# Fitting a minibinder to a TIGR00725 family protein

The binder covers a largely hydrophobic surface formed by a helix and neighbouring loops of its target, a TIGR00725 family protein from Fibrobacterota. All structures and outcomes here are computed predictions, and none has been confirmed by experiment.

Target sequence: MSNQLPVIGVIGGHNASTGNLDLAYEVGQHIAARGAVLACGGLDGIMEAASRGAFENGGTVLGILPGSSKGDANPYVTIAIPTSLGISRNMQVVNASDVIIAFPGAYGTLSEIALALASDKTVICFPGTWDIKRIGIVDLAKFKEAFDARMAIGFALDAIRVATSRL

Starting binder, 84 residues: STRAAINKLKSRKAAVGPEGAREAVDESLRTAGSIFAENGLLSELEGLMKQFRDEINKDPSADAAKAIILFLIVLLEKLEKANQ

In silico complex, binder last:
């Protein structure tokens, strides 16, 4: 059993709708309120909105950056890790997370979803560009669709509880 | 076989460069689609596969192709495990 804090990963695109940015902020608030660490790629868009929600609610924000400079992080990242891994840092975001909450995004987000599923991590998606929710061969306990922040956090906490049971 | 399809897709993903991205995705969708059809999953996955085809046609980059092919590999690996 680990004494590590639970880590909830948030992934999503740079160019997000106002509605999705507001939703990401609410998700960040809930992550912080539950005492979990928010992990993300540390940049703008969904990552920044979620980071702000967590930071303004007293939470810890782990930004795993593609480059070599901490200064590239959005202003709400509390712990910046410049990896110099470029796009390969997406694996580190997934590896650091106990569960992933995914917003609509480009193919970088698609790659992160694929990596999370390959690692048997639960992915909670909001409705978006990719029609992933209808994939019957993916373990339904590992892929869930949420329609608001409370639902997403509920699924995330359930996933963390199951993962720590060692099955 | 599902494993043969997975190995084909891994090879295509490794080889895709700036040119040929659309063709690599098209071939990968046909390979995976055949396996999905044999397992009764085609209707479930048609929407996603159409989205992948539309995306690579709009952005025929190596990065987009690699992301799409990676996702197909993961689905096939999940299917293989489920069939064991």
């Amino acid at each position: 059993m680990s004494n590590q804090l639970p880590v909830i990963g948030v992934i999503g695109g740079h160019n997000a709708s106002t509605g999705n940015l507001d939703l990401a902020y609410e998700v960040g608030q809930h992550i912080a309120a539950r005492g979990a660490v928010l992990a993300c790629g540390g940049l703008d868009g969904i990552m920044e909105a979620a980071s702000r929600g967590a930071f303004e609610n007293g939470g810890t924000v782990l930004g795993i950056l593609p480059g070599s400079s901490k200064g590239d992080a959005n202003p709400y990242v509390t712990i910046a890790i410049p990896t110099s891994l470029g796009i390969s840092r997406n694996m580190q975001v997934v590896n650091a997370s106990d569960v992933i909450i995914a917003f609509p995004g480009a193919y970088g987000t698609l790659s992160e979803i694929a990596l999370a599923l390959a690692s048997d991590k639960t992915v909670i998606c909001f409705p978006g560009t990719w029609d992933i929710k209808r994939i019957g061969i993916v373990d339904l306990a590992k892929f869930k669709e949420a329609f608001d922040a409370r639902m997403a956090i509920g699924f995330a906490l359930d996933a963390i509880r199951v993962a720590t049971s060692r099955l | 076989s599902t494993r043969a399809a997975i190995n084909k897709l891994k090879s295509r993903k490794a080889a895709v460069g700036p040119e040929g991205a659309r063709e690599a995705v098209d071939e990968s969708l046909r390979t995976a689609g055949s396996i999905f059809a044999e397992n009764g999953l085609l209707s479930e996955l048609e929407g996603l596969m159409k989205q992948f085809r539309d995306e690579i046609n709009k952005d025929p980059s190596a990065d987009a192709a690699k992301a799409i092919i990676l996702f197909l590999i993961v689905l096939l690996e999940k299917l293989e495990k489920a069939n064991q």

Each trial makes one mutation in the parent sequence, meaning the best binder so far.

## Helix 4 of the binder

Trial 1. Consider lysine 81 to phenylalanine, where the lysine only grazes target Asp120. Does it raise, lower or preserve predicted binding?

Result: It lowers it. Phenylalanine finds no lasting partner, so the mutation probably trades a weak electrostatic attraction for an exposed hydrophobic ring.

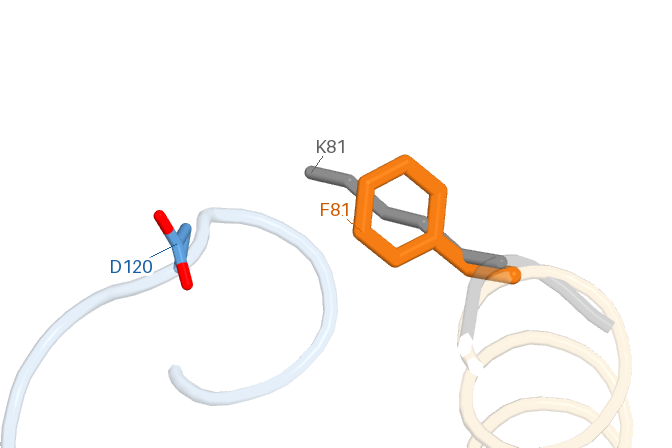
Lysine 81 to phenylalanine near target Asp120, with the old side chain gray, the new one orange and the target blue. Dashes in these pictures mark polar contacts in a single prediction; the discussion ignores those that don't recur across predictions.

Trial 2. Binder Leu70 rests against target Ala114 and Leu115. Does leucine 70 to aspartate strengthen binding?

Result: No, predicted binding gets weaker. Aspartate holds neither contact, and binder Leu41, Leu45 and Val74 each lose packing too. A carboxylate likely suits this nonpolar patch poorly.

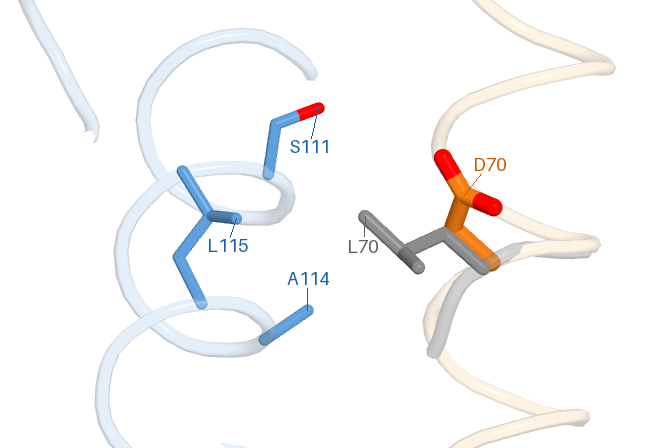
Leucine 70 to aspartate, with target Ser111, Ala114 and Leu115.

Trial 3. Binder Ala67 lies against target Tyr107. How is binding affected by alanine 67 to phenylalanine?

Result: Negatively, by a large predicted margin. The ring keeps Tyr107 and reaches target Ile87 and Ser111, but other contacts shift, and binder Leu70 leaves target Leu115. The bulk may wedge the surfaces apart.

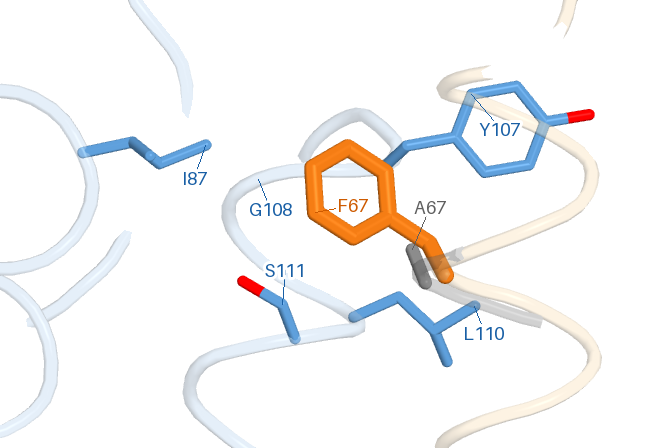
Alanine 67 to phenylalanine, with target Ile87, Tyr107 and Ser111.

Trial 4. Binder Leu75 touches target Ile137. What verdict would you give leucine 75 to glycine?

Result: Unfavourable; predicted binding goes down. Glycine makes no stable contact with the target. It removes hydrophobic surface and may also loosen the helix.

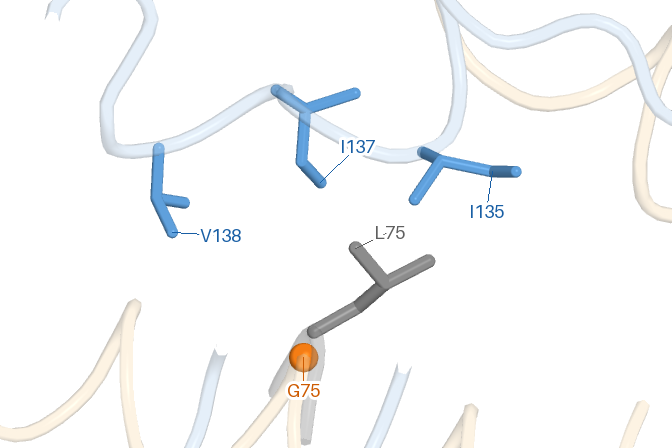
Leucine 75 to glycine, with target Ile135, Ile137 and Val138.

Trial 5. Binder Ala64 sits against target Tyr107. Claim: alanine 64 to glutamine improves on the parent sequence. Agree or disagree?

Result: Disagree; it is predicted to bind worse. Glutamine still touches Tyr107, and the contacts offer no clear explanation, though a longer side chain may fit awkwardly here.

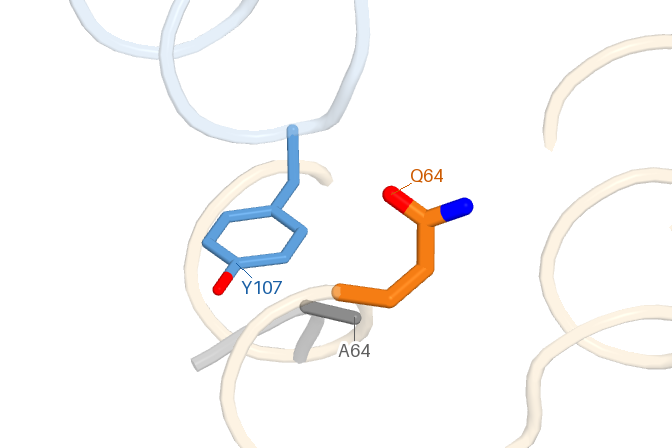
Alanine 64 to glutamine, with target Tyr107.

## Along the target loop from Thr129 to Val138

Trial 6. Binder Gln51, on helix 3, hydrogen-bonds to the backbone of target Thr129 and Asp131 and leans on Trp130 and Asp131. Does glutamine 51 to phenylalanine raise, lower or preserve binding?

Result: It lowers predicted binding sharply. The binder cannot be placed reliably, so its new contacts are unknown. The ring may be too bulky this close to the loop.

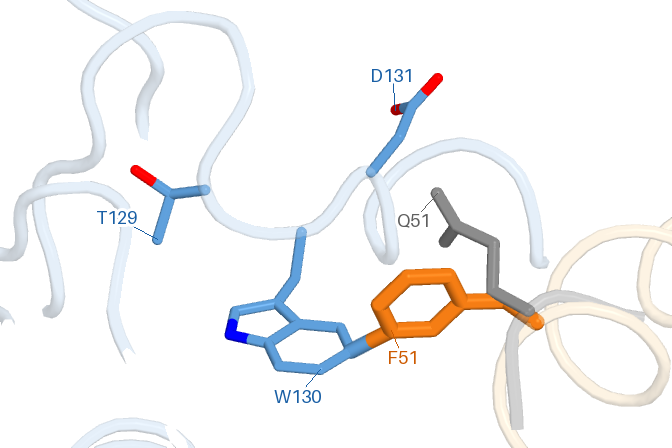
Glutamine 51 to phenylalanine, with target Thr129, Trp130 and Asp131.

Trial 7. Does glutamine 51 to tyrosine, which offers the same loop residues a ring with a hydroxyl, strengthen binding?

Result: No, predicted binding gets far weaker. Again no dependable arrangement emerges, suggesting that a hydrogen-bonding group cannot make up for the ring's bulk.

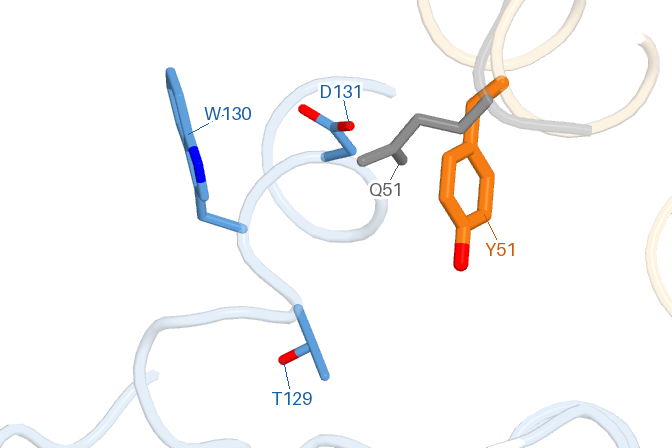
Glutamine 51 to tyrosine, with target Thr129, Trp130 and Asp131.

Trial 8. How is binding affected by leucine 75 to tyrosine, at the helix 4 position that touches target Ile137?

Result: Negatively, in the prediction. Tyrosine meets target Ile135 and Leu140 instead, while binder Leu41, Leu45 and Phe71 each lose packing. Taken with the glycine result, this suggests a space suited to a medium-sized hydrophobic residue.

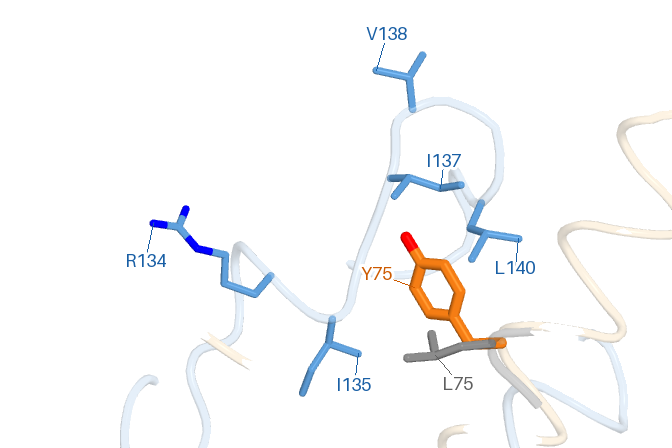
Leucine 75 to tyrosine, with target Ile135, Ile137 and Leu140.

Trial 9. What verdict would you give glutamine 51 to serine, which shortens the side chain that bonds to target Thr129 and Asp131?

Result: Neutral; predicted binding is about flat, and the parent sequence keeps glutamine. Serine touches target Trp130 but gives up the backbone hydrogen bonds. Those bonds therefore seem dispensable, which points to size as the trouble with the rings.

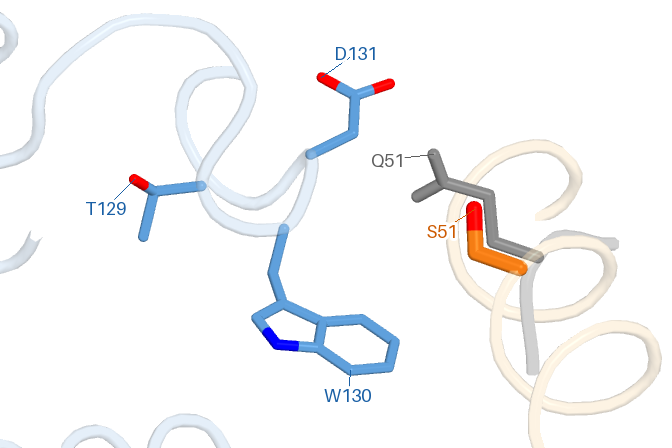
Glutamine 51 to serine, with target Thr129, Trp130 and Asp131.

Trial 10. Binder Leu41, on helix 3, contacts target Ile137. Claim: leucine 41 to arginine makes a better binder than the parent sequence. Agree or disagree?

Result: Agree, it is predicted to bind better, and Arg41 joins the parent sequence. Arginine still contacts Ile137, while binder Leu45 and Val74 lose some packing, so the contacts do not explain the gain. Perhaps its carbon chain covers the isoleucine while its charged tip stays in water.

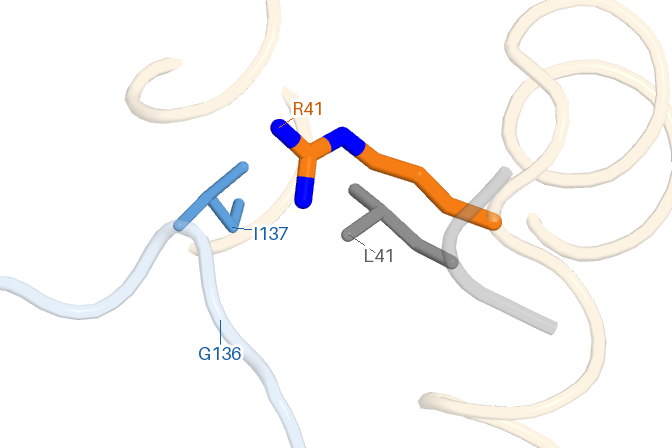
Leucine 41 to arginine, with target Gly136 and Ile137.

## Around the target's aromatic residues

Trial 11. Consider alanine 64 to leucine, where the alanine meets target Tyr107. Does it raise, lower or preserve binding relative to the new parent sequence?

Result: It lowers predicted binding greatly. Leucine keeps the Tyr107 contact, and binder Ala67 now reaches target Leu110. Since both polar glutamine and nonpolar leucine do worse than alanine, limited room is the likely cause.

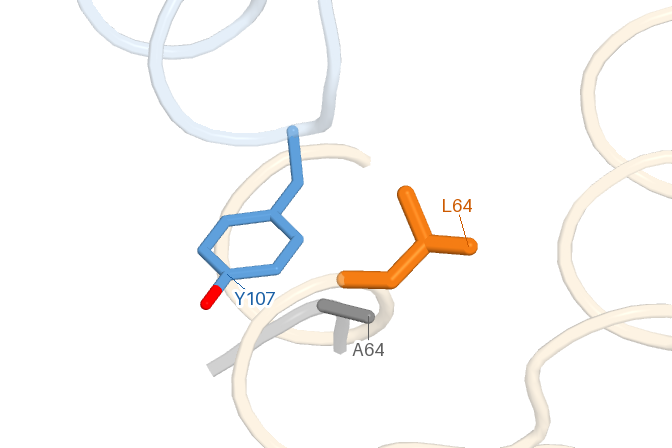
Alanine 64 to leucine, with target Tyr107.

Trial 12. Binder Leu48, on helix 3, nestles against target Trp130. Does leucine 48 to lysine strengthen binding?

Result: No, predicted binding gets much weaker. Lysine leaves Trp130, touches target Ile132 and Ile135, and hydrogen-bonds to the Asp131 backbone, a bond that binder Gln51 loses. Giving up the tryptophan and placing a charge among isoleucines probably outweighs the new contacts.

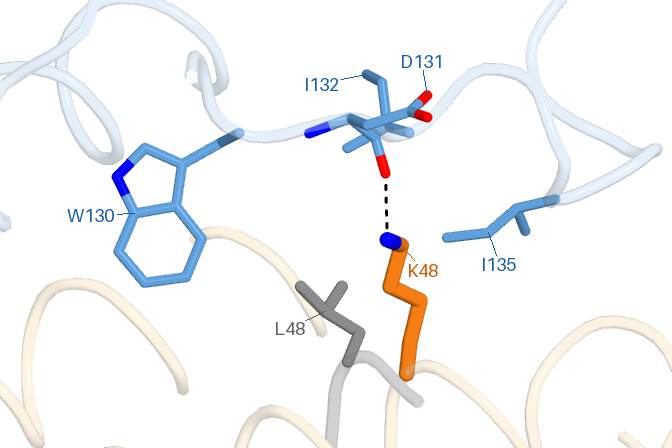
Leucine 48 to lysine, with target Trp130, Asp131, Ile132 and Ile135.

## Across the target helix and its flanking loops

Trial 13. Binder Lys78, on helix 4, lies along target Leu117, hydrogen-bonds to its backbone and forms a salt bridge with target Asp120. How is binding affected by lysine 78 to tryptophan?

Result: Very negatively, according to the prediction. Tryptophan touches target Leu117, Ile137 and Val138, but both polar interactions vanish and binder Val74 leaves target Ala118. Extra hydrophobic contact apparently cannot replace the lysine's amino group.

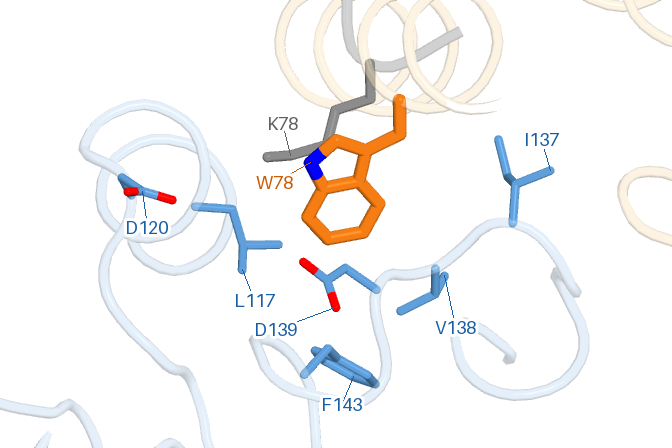
Lysine 78 to tryptophan, with target Leu117, Asp120, Ile137 and Val138.

Trial 14. What verdict would you give alanine 67 to serine, which adds a hydroxyl where the binder touches target Tyr107?

Result: Unfavourable; computed binding goes down. The contacts are unchanged and do not show why. Burying a hydroxyl may be costly, and together with the phenylalanine result this suggests a site both tight and nonpolar.

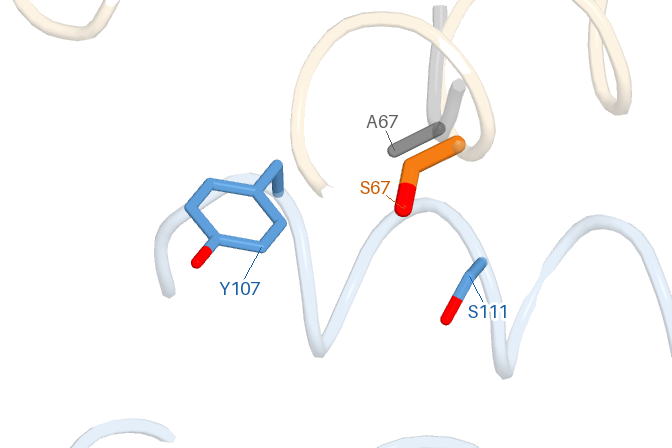
Alanine 67 to serine, with target Tyr107 and Ser111.

Trial 15. Claim: leucine 48 to serine, which shrinks the side chain resting on target Trp130, improves on the parent sequence. Agree or disagree?

Result: Disagree; it is expected to bind worse. Like lysine, serine bonds to the backbone of target Asp131 but loses Trp130. Covering the tryptophan seems worth more than that hydrogen bond.

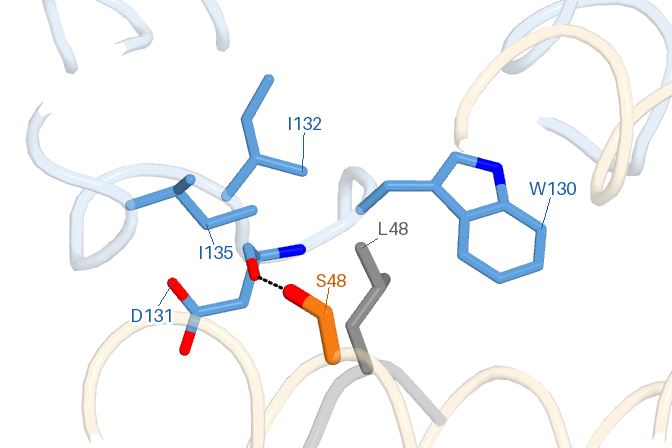
Leucine 48 to serine, with target Trp130, Asp131, Ile132 and Ile135.

Trial 16. Consider phenylalanine 71 to methionine on helix 4, where the ring sits among target Leu110, Ile113, Ala114 and Ile132. Does it raise, lower or preserve binding?

Result: It raises predicted binding, and Met71 is carried forward. Methionine keeps those partners and adds target Leu117. Binder Val74 regains Leu117 too, and binder Lys78 reaches target Ile137. A flexible hydrophobic chain likely settles here more easily than a rigid ring.

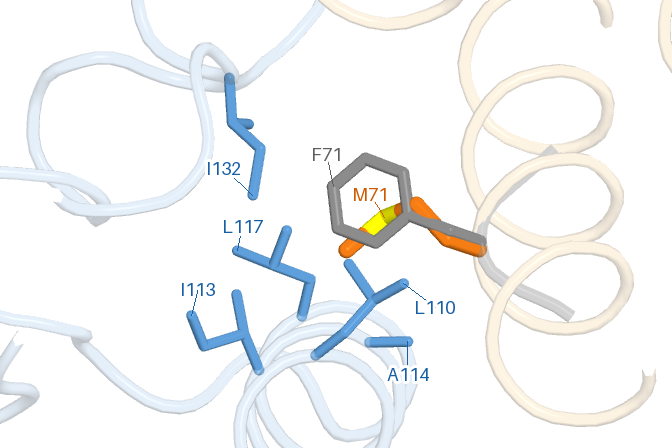
Phenylalanine 71 to methionine, with target Leu110, Ile113, Ala114, Leu117 and Ile132.

## The whole interface

The best design combines leucine 41 to arginine with phenylalanine 71 to methionine. It is predicted to bind far better than the start, and its interface is modelled with confidence.

Final binder: STRAAINKLKSRKAAVGPEGAREAVDESLRTAGSIFAENGRLSELEGLMKQFRDEINKDPSADAAKAIILMLIVLLEKLEKANQ

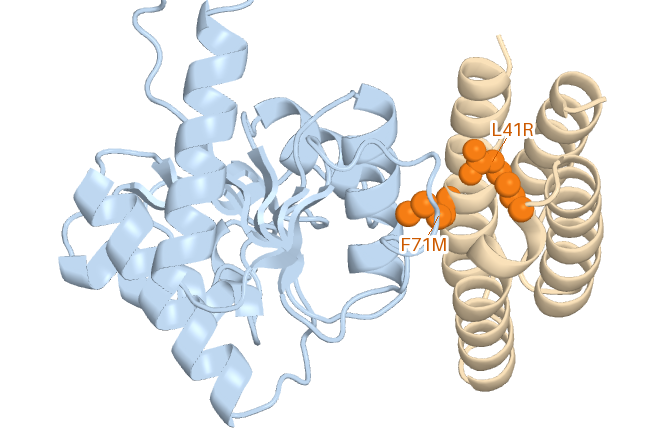
The final complex, with the target pale blue, the binder pale orange and binder Arg41 and Met71 as orange spheres.

The predictions favour a hydrophobic centre, with binder Leu70, Met71 and Val74 against the target helix and binder Leu48 and Phe52 against target Trp130. Methionine is preferred to phenylalanine at position 71, and leucine to glycine or tyrosine at 75. Facing target Tyr107, binder positions 64 and 67 do best with small, nonpolar alanine.

At the edges, they favour long, positively charged side chains: binder Arg41 beside target Ile137, and binder Lys78 at the backbone of target Leu117. Binder position 51 accepts either glutamine or serine.

On the binder, the predictions argue against aromatic rings at 51, 78 and 81, anything larger than alanine at 64 and 67, and polar or charged replacements for the leucines at 48 and 70.